Mutating a nanobody against the replication initiation protein RepC

A cysteine on a helix lay at the centre of the binding site, with hydrophobic side chains and a few charged ones around it. The target was the replication initiation protein RepC from Erythrobacter donghaensis, possibly a single domain of it. All structures and outcomes here were computed: each verdict came from a prediction of the interface, and none from an experiment.

Target sequence: MTRKEAHLLFTSGREFIPATDDHQDWIIAACDIGKKLNINPRLMAKGFETLGIEQMLWGLHIVQWRVTEGMIDKNAGAYFNGMLRKAQTNELDLDRTIWGIRTEMGLRN

Starting nanobody: QVQLQESGGGLVQAGGSLRLSCAASERTSSFKAMGWFRQGPGKEREFAAAISLSRGSTYYADSVKGRFTISRDNDKNTVYLQMNSLKPDDTAVYYCAALVLRSPVFVYAPQYYDYWGQGTQVTVSS

Co-folded model of the target and the binder:
């Protein structure tokens, strides 16, 4: 997932796409999403440790998008925690999730 | 309530140096890091430097690395930012901030800092 691809895909979250590929900007963008969604800071720290910076950012964009689209009842922390549990058991596949979002938006790879 | 007070800002020519200070109104063990953020005209506040108060580890934005040095006094209630080789792009209001969460990634994230100073203006003329 590139910043350009994210810009096309996460139309409701474009303000959270980092301006550069610098990891500091990616951390800040991820933290902006976490604050917007009221995700507990301890869970945010666990997320960075579990996913690393890149998957943390795109995972949070998925959560933000699903909340905005009304697909979850704004329990963003619980949804994100479920995502982390899948990552810890090697069951998380963000590429498959992103492909599914593209299909929902009428975008095909 | 702990308050942060910046000092040492001013006007300086390009290539010059300034030393900023930030004093906490009282000693507190709750601070895990202290840092400096800056906001240039028409720009968003950005990370400049931070120091861990327990380990002394230092963190810098790439734009200031090699020119700025963050340090602390032995009682850990004052931090300093030595700014050398200043450029016009360094012109900004510089804010001191304190972080109570222990995490290396959160030092970069202004939204997790709970304590902020009022800011001190640094202006670098060409």
């Amino acid at each position: 997932m590139t910043r350009k691809e994210a810009h096309l895909l996460f139309t409701s979250g474009r303000e959270f796409i980092p301006a550069t590929d610098d990891h500091q900007d990616w951390i800040i963008a991820a933290c902006d999403i976490g604050k917007k969604l009221n995700i507990n800071p301890r869970l945010m720290a666990k997320g960075f440790e579990t996913l690393g910076i890149e998957q943390m950012l795109w995972g949070l964009h998925i959560v933000q998008w699903r909340v905005t689209e009304g697909m979850i009842d704004k329990n963003a922390g619980a949804y994100f925690n479920g995502m982390l549990r899948k990552a810890q058991t090697n069951e998380l596949d963000l590429d498959r999730t992103i492909w599914g979002i593209r299909t929902e938006m009428g975008l095909r790879n | 309530q702990v308050q942060l007070q910046e000092s040492g800002g001013g006007l300086v020519q390009a290539g010059g140096s300034l030393r900023l200070s930030c004093a906490a109104s009282e000693r507190t063990s709750s601070f895990k890091a202290m840092g400096w953020f800056r906001q240039g005209p028409g720009k968003e506040r950005e990370f400049a430097a931070a120091i861990s108060l327990s380990r002394g580890s230092t963190y810098y934005a790439d734009s200031v690395k090699g020119r700025f040095t963050i340090s602390r006094d032995n009682d850990k209630n004052t931090v300093y930012l030595q700014m050398n080789s200043l450029k016009p792009d360094d012109t900004a209001v510089y804010y001191c901030a304190a972080l109570v969460l222990r995490s290396p990634v959160f030092v970069y994230a202004p939204q997790y800092y709970d304590y902020w100073g009022q800011g001190t203006q640094v202006t670098v003329s060409s």

Numbering ran sequentially along each chain rather than by an antibody scheme. In the starting model, the binder's CDR3 loop made most of the contacts, and its F106, A109, Q111 and Y112 all touched the central cysteine, target C31. Each variant was made from, and compared with, the current lead, meaning the best design up to that point.

1. A109M was predicted to be very harmful. The binder's small alanine had rested against target C31, and with methionine the nanobody could no longer be placed reliably. The longer side chain probably had too little room against the helix.

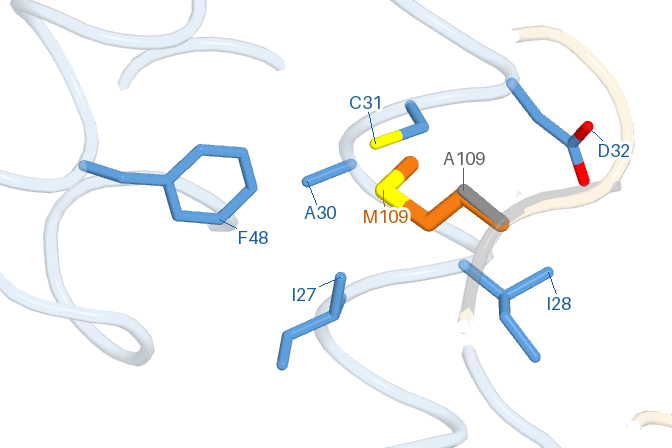
A109M overlaid on the earlier pose near target I28, C31 and D32, with the old side chain gray, the new one orange and target residues blue. In every panel, a dashed line is a polar contact in that particular model; a bond that most other predictions lack is treated as absent in the text.

2. Y112L made the modelled interaction much weaker. The tyrosine had lain across target C31, K35 and P41, whereas the leucine variant had no dependable binding mode. A shorter, branched side chain may have covered this surface less well than a flat ring.

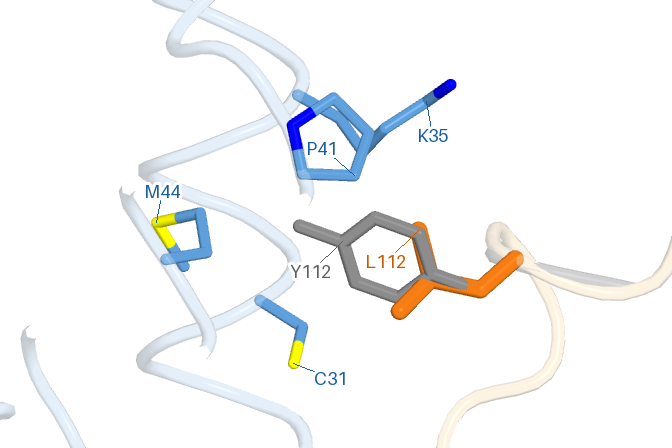
Y112L overlaid on the earlier pose, beside target C31, K35, P41 and M44.

3. Y112F was also predicted to be very harmful. Although it kept the ring that had met target C31, K35 and P41, no convincing complex formed. The missing hydroxyl had shown no hydrogen bond to the target, so the contacts did not explain the loss.

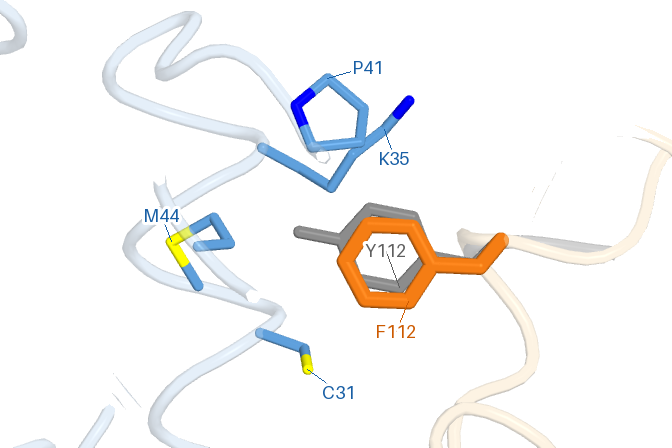
Y112F superposed on the earlier pose, with target C31, K35, P41 and M44.

4. With Y112S, the modelled interaction became far weaker. The binder's placement grew uncertain, plausibly because a small polar serine could not replace the ring's contact with target C31, K35 and P41.

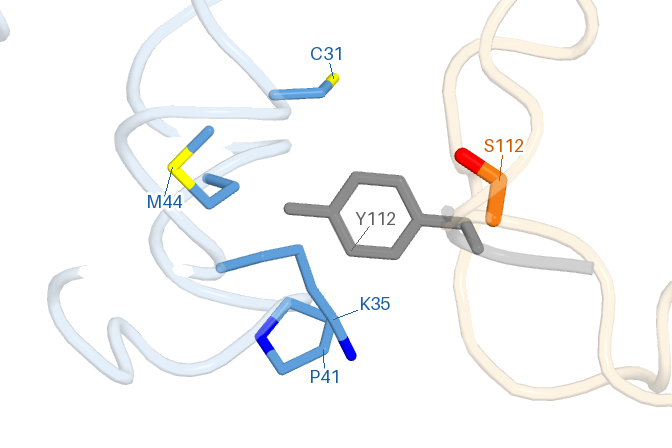
Y112S laid onto the earlier pose, near target C31, K35, P41 and M44.

5. A109D was predicted to be severely harmful. A carboxylate replaced the methyl group that had touched target C31, and no reliable pose remained. Burying a charge there, close to the acidic target D32, was likely unfavorable.

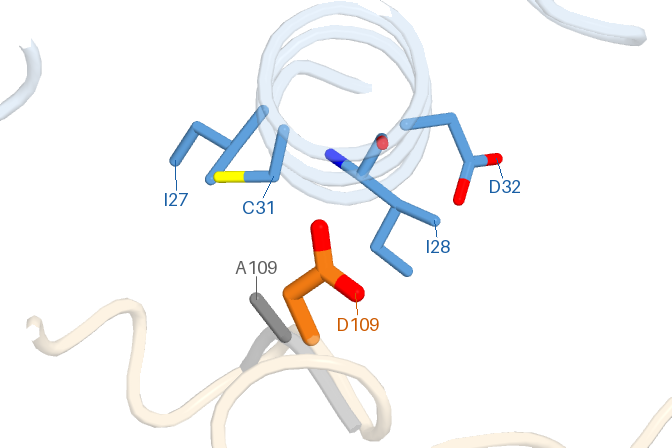
A109D overlaid on the earlier pose, with target I27, I28, C31 and D32.

6. Y108L greatly weakened the modelled interaction. This tyrosine had leaned on target Q24 and I27, and the variant lacked a well-defined pose. Leucine kept the hydrophobic character, which suggested that the tyrosine's shape or reach mattered.

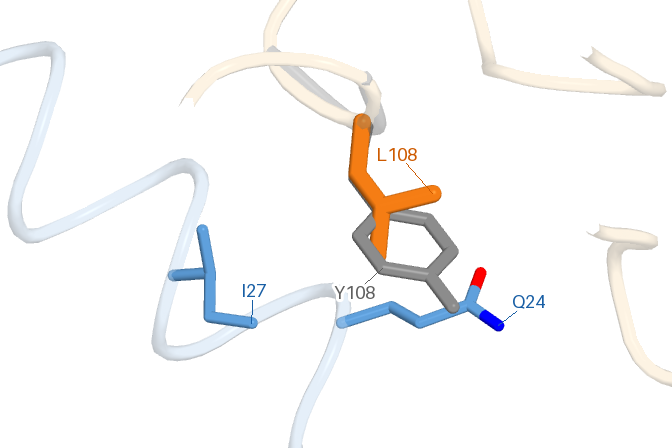
Y108L superposed on the earlier pose, beside target Q24 and I27.

7. A109G was predicted to be very harmful. It removed the methyl group resting on target C31 and left the docking uncertain, perhaps also by loosening the loop. With larger, charged and smaller replacements all faring badly, alanine appeared to be a close fit.

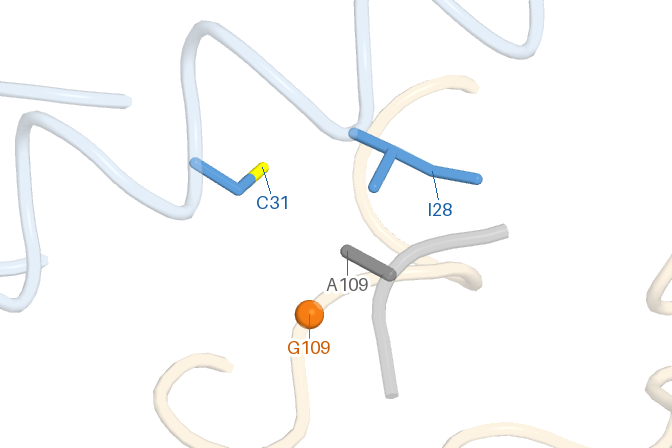
A109G beside target I28 and C31.

8. F106V+Q111Y made the modelled interaction weaker. Binder F106 had covered target C31, M44, A45 and F48, while binder Q111 had hydrogen-bonded to target D32 and the backbone of I28. The variant gave no trustworthy pose. Valine may have been too short or tyrosine too bulky, but their effects could not be separated.

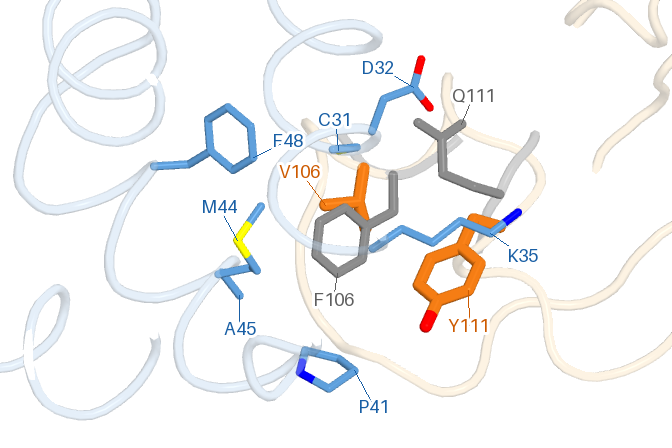
F106V+Q111Y among target C31, D32, K35, M44, A45 and F48.

9. Q111N was predicted to be helpful, and this variant became the current lead. Asparagine kept the hydrogen bond to target D32 but gave up glutamine's bond to the target I28 backbone and its packing against C31 and K35. Those losses did not explain a gain, although the shorter amide may have reached D32 with less strain.

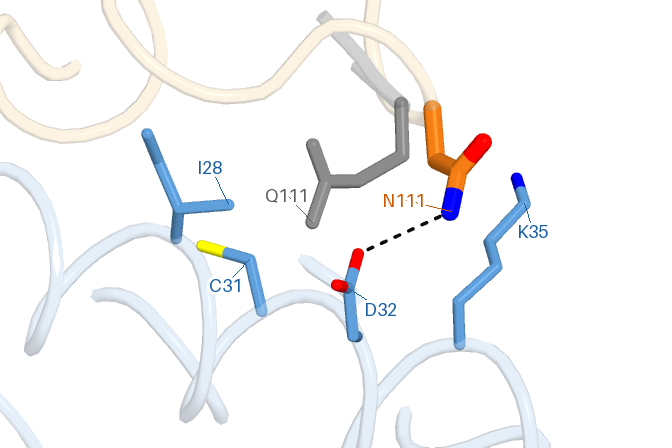
Q111N with target I28, C31, D32 and K35.

10. Y108G+Y112D left the modelled interaction far weaker. In the current lead, binder Y108 had touched target Q24, I27 and I28, and binder Y112 had spanned target C31, K35 and P41. No credible complex remained, probably because so much packing surface went with the two rings.

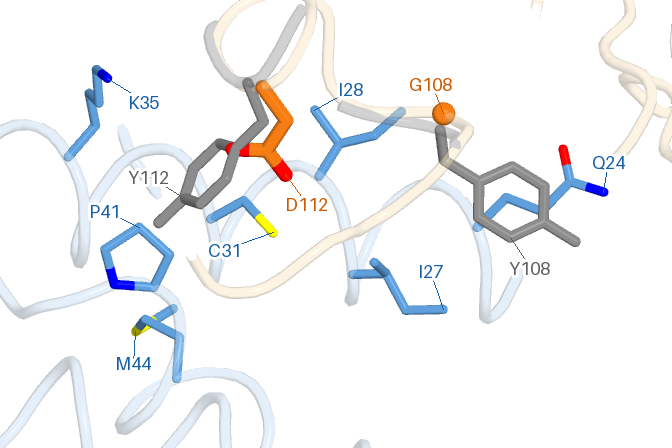
Y108G+Y112D overlaid on the earlier pose, near target Q24, I27, C31, K35 and P41.

11. L101T was predicted to be harmless, but it brought no gain and was not kept. Leucine had packed against target P41, which threonine only grazed. That contact therefore seemed to contribute little.

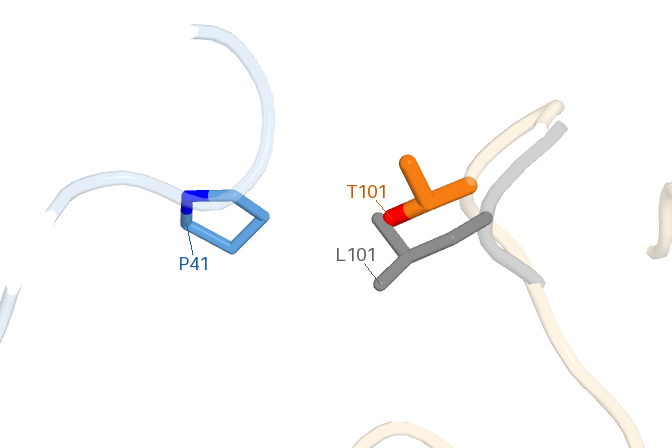
L101T next to target P41.

12. F106Q+Y112V was predicted to be highly harmful. Binder F106 had been sitting against target C31, P41, M44, A45 and F48, with binder Y112 on the adjoining surface, and the variant could not be docked with confidence. A polar amide on a hydrophobic patch and a small valine in place of a ring were both plausible causes.

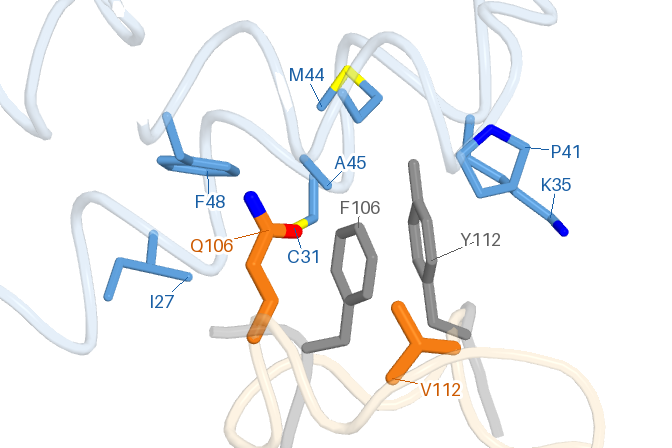
F106Q+Y112V laid onto the earlier pose, with target C31, K35, P41, M44, A45 and F48.

13. With F106Y+Y112E, the modelled interaction got much weaker. One mutation added a hydroxyl at the nonpolar patch around target F48, and the other put a charge where a ring had met target C31, K35 and P41. Either could have unsettled the pose, which was no longer reliable despite the positive lysine near the new glutamate.

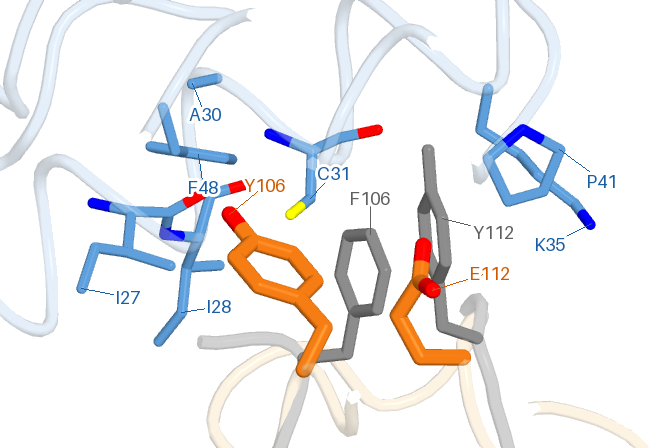
F106Y+Y112E superposed on the earlier pose, near target I27, C31, K35, P41 and F48.

14. V105A+Y108S was predicted to be very harmful. Binder V105 had contacted target I27 and F48, and binder Y108 had covered target Q24, I27 and I28. Shrinking both left no clear binding mode. Given the result of Y108L, loss of the tyrosine was the likelier cause, though this pair could not establish it.

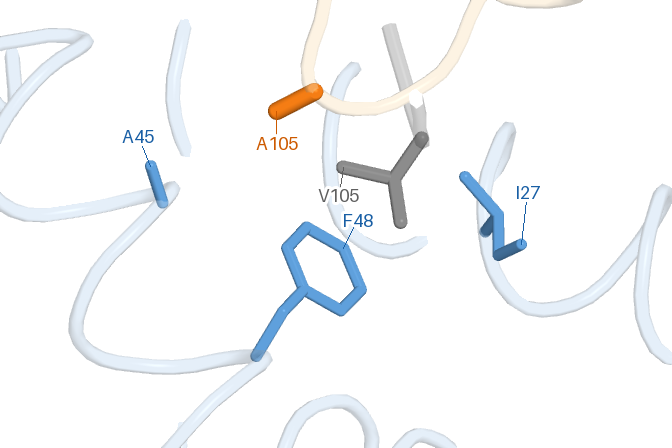
V105A overlaid on the earlier pose, beside target I27, A45 and F48.

15. R102E made the modelled interaction stronger and joined Q111N in the current lead. Neither arginine nor glutamate at this CDR3 position touched the target consistently, and binder Y108 lost its contact with target I28, so the contacts offered no explanation. The charge reversal might have acted through loop shape or longer-range electrostatics.

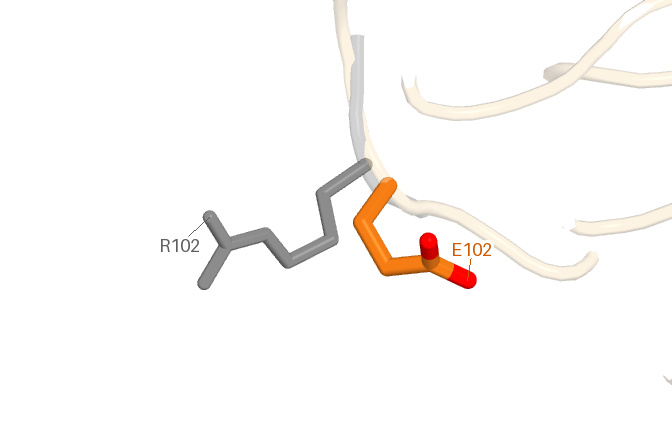
R102E, with no target residue close enough to be drawn.

16. V105A+F106L was predicted to be helpful, and both mutations entered the current lead. Alanine still met target I27 and F48, while leucine kept target A45 and F48 but gave up C31, P41 and M44. Elsewhere, binder L101 gained contact with target R42, binder N111 formed a backbone hydrogen bond with target K35, and binder Y112 reached target M44. The smaller hydrophobic pair may have let the loop settle more snugly, but neither mutation could be credited alone.

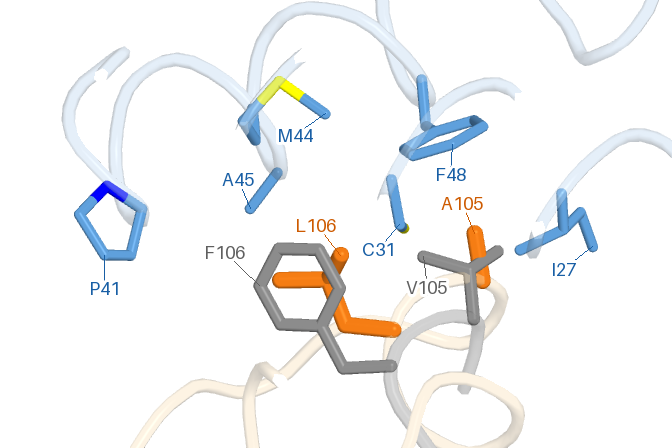
V105A+F106L among target I27, C31, P41, M44, A45 and F48.

17. Y112F, made this time in the updated lead, was predicted to be harmless, with no gain, and was not carried forward. Phenylalanine touched target C31, K35, P41 and M44 just as tyrosine had. The same mutation had been very harmful in the starting design, so its effect apparently depended on the rest of the loop.

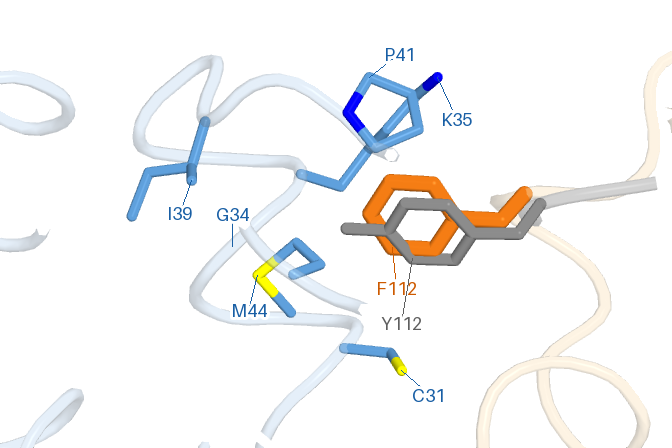
Y112F with target C31, K35, P41 and M44.

The best design overall was variant 16, which carried R102E+V105A+F106L+Q111N. Its interface was predicted with confidence, and its modelled interaction was far stronger than that of the starting nanobody.

Final nanobody: QVQLQESGGGLVQAGGSLRLSCAASERTSSFKAMGWFRQGPGKEREFAAAISLSRGSTYYADSVKGRFTISRDNDKNTVYLQMNSLKPDDTAVYYCAALVLESPALVYAPNYYDYWGQGTQVTVSS

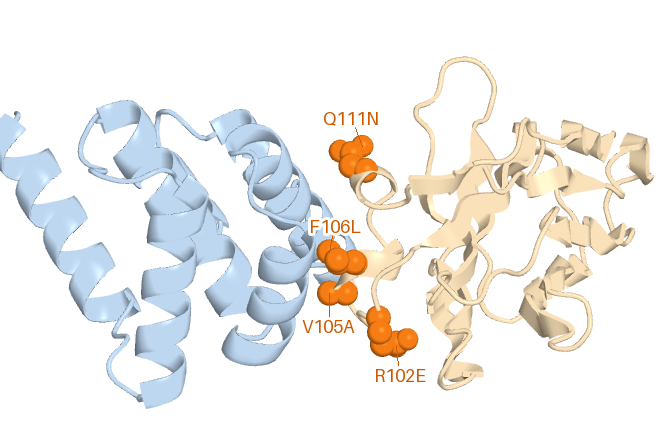
The whole final complex, with the target pale blue, the binder pale orange and the side chains that differ from the start shown as orange spheres.

The predictions favored a binder whose CDR3 laid closely fitting hydrophobic side chains on the target's helices. They favored alanine at binder position 109 against target C31, tyrosine at 108 against target Q24 and I27, and an aromatic ring at 112 across target C31, K35, P41 and M44. Tyrosine was the safer ring at 112, since phenylalanine was tolerated only in the improved loop. Near target F48, alanine at binder 105 and leucine at 106 were preferred as a pair. Asparagine suited binder 111 as a hydrogen-bond partner for target D32, glutamate was preferred to arginine at binder 102 without a steady contact, and binder 101 accepted threonine as well as leucine. The changes to avoid, by these predictions, were resizing or charging binder 109 and removing the ring at 108 or 112. Polar residues at binder 106 also looked risky, though they were only tried alongside loss of the ring at 112.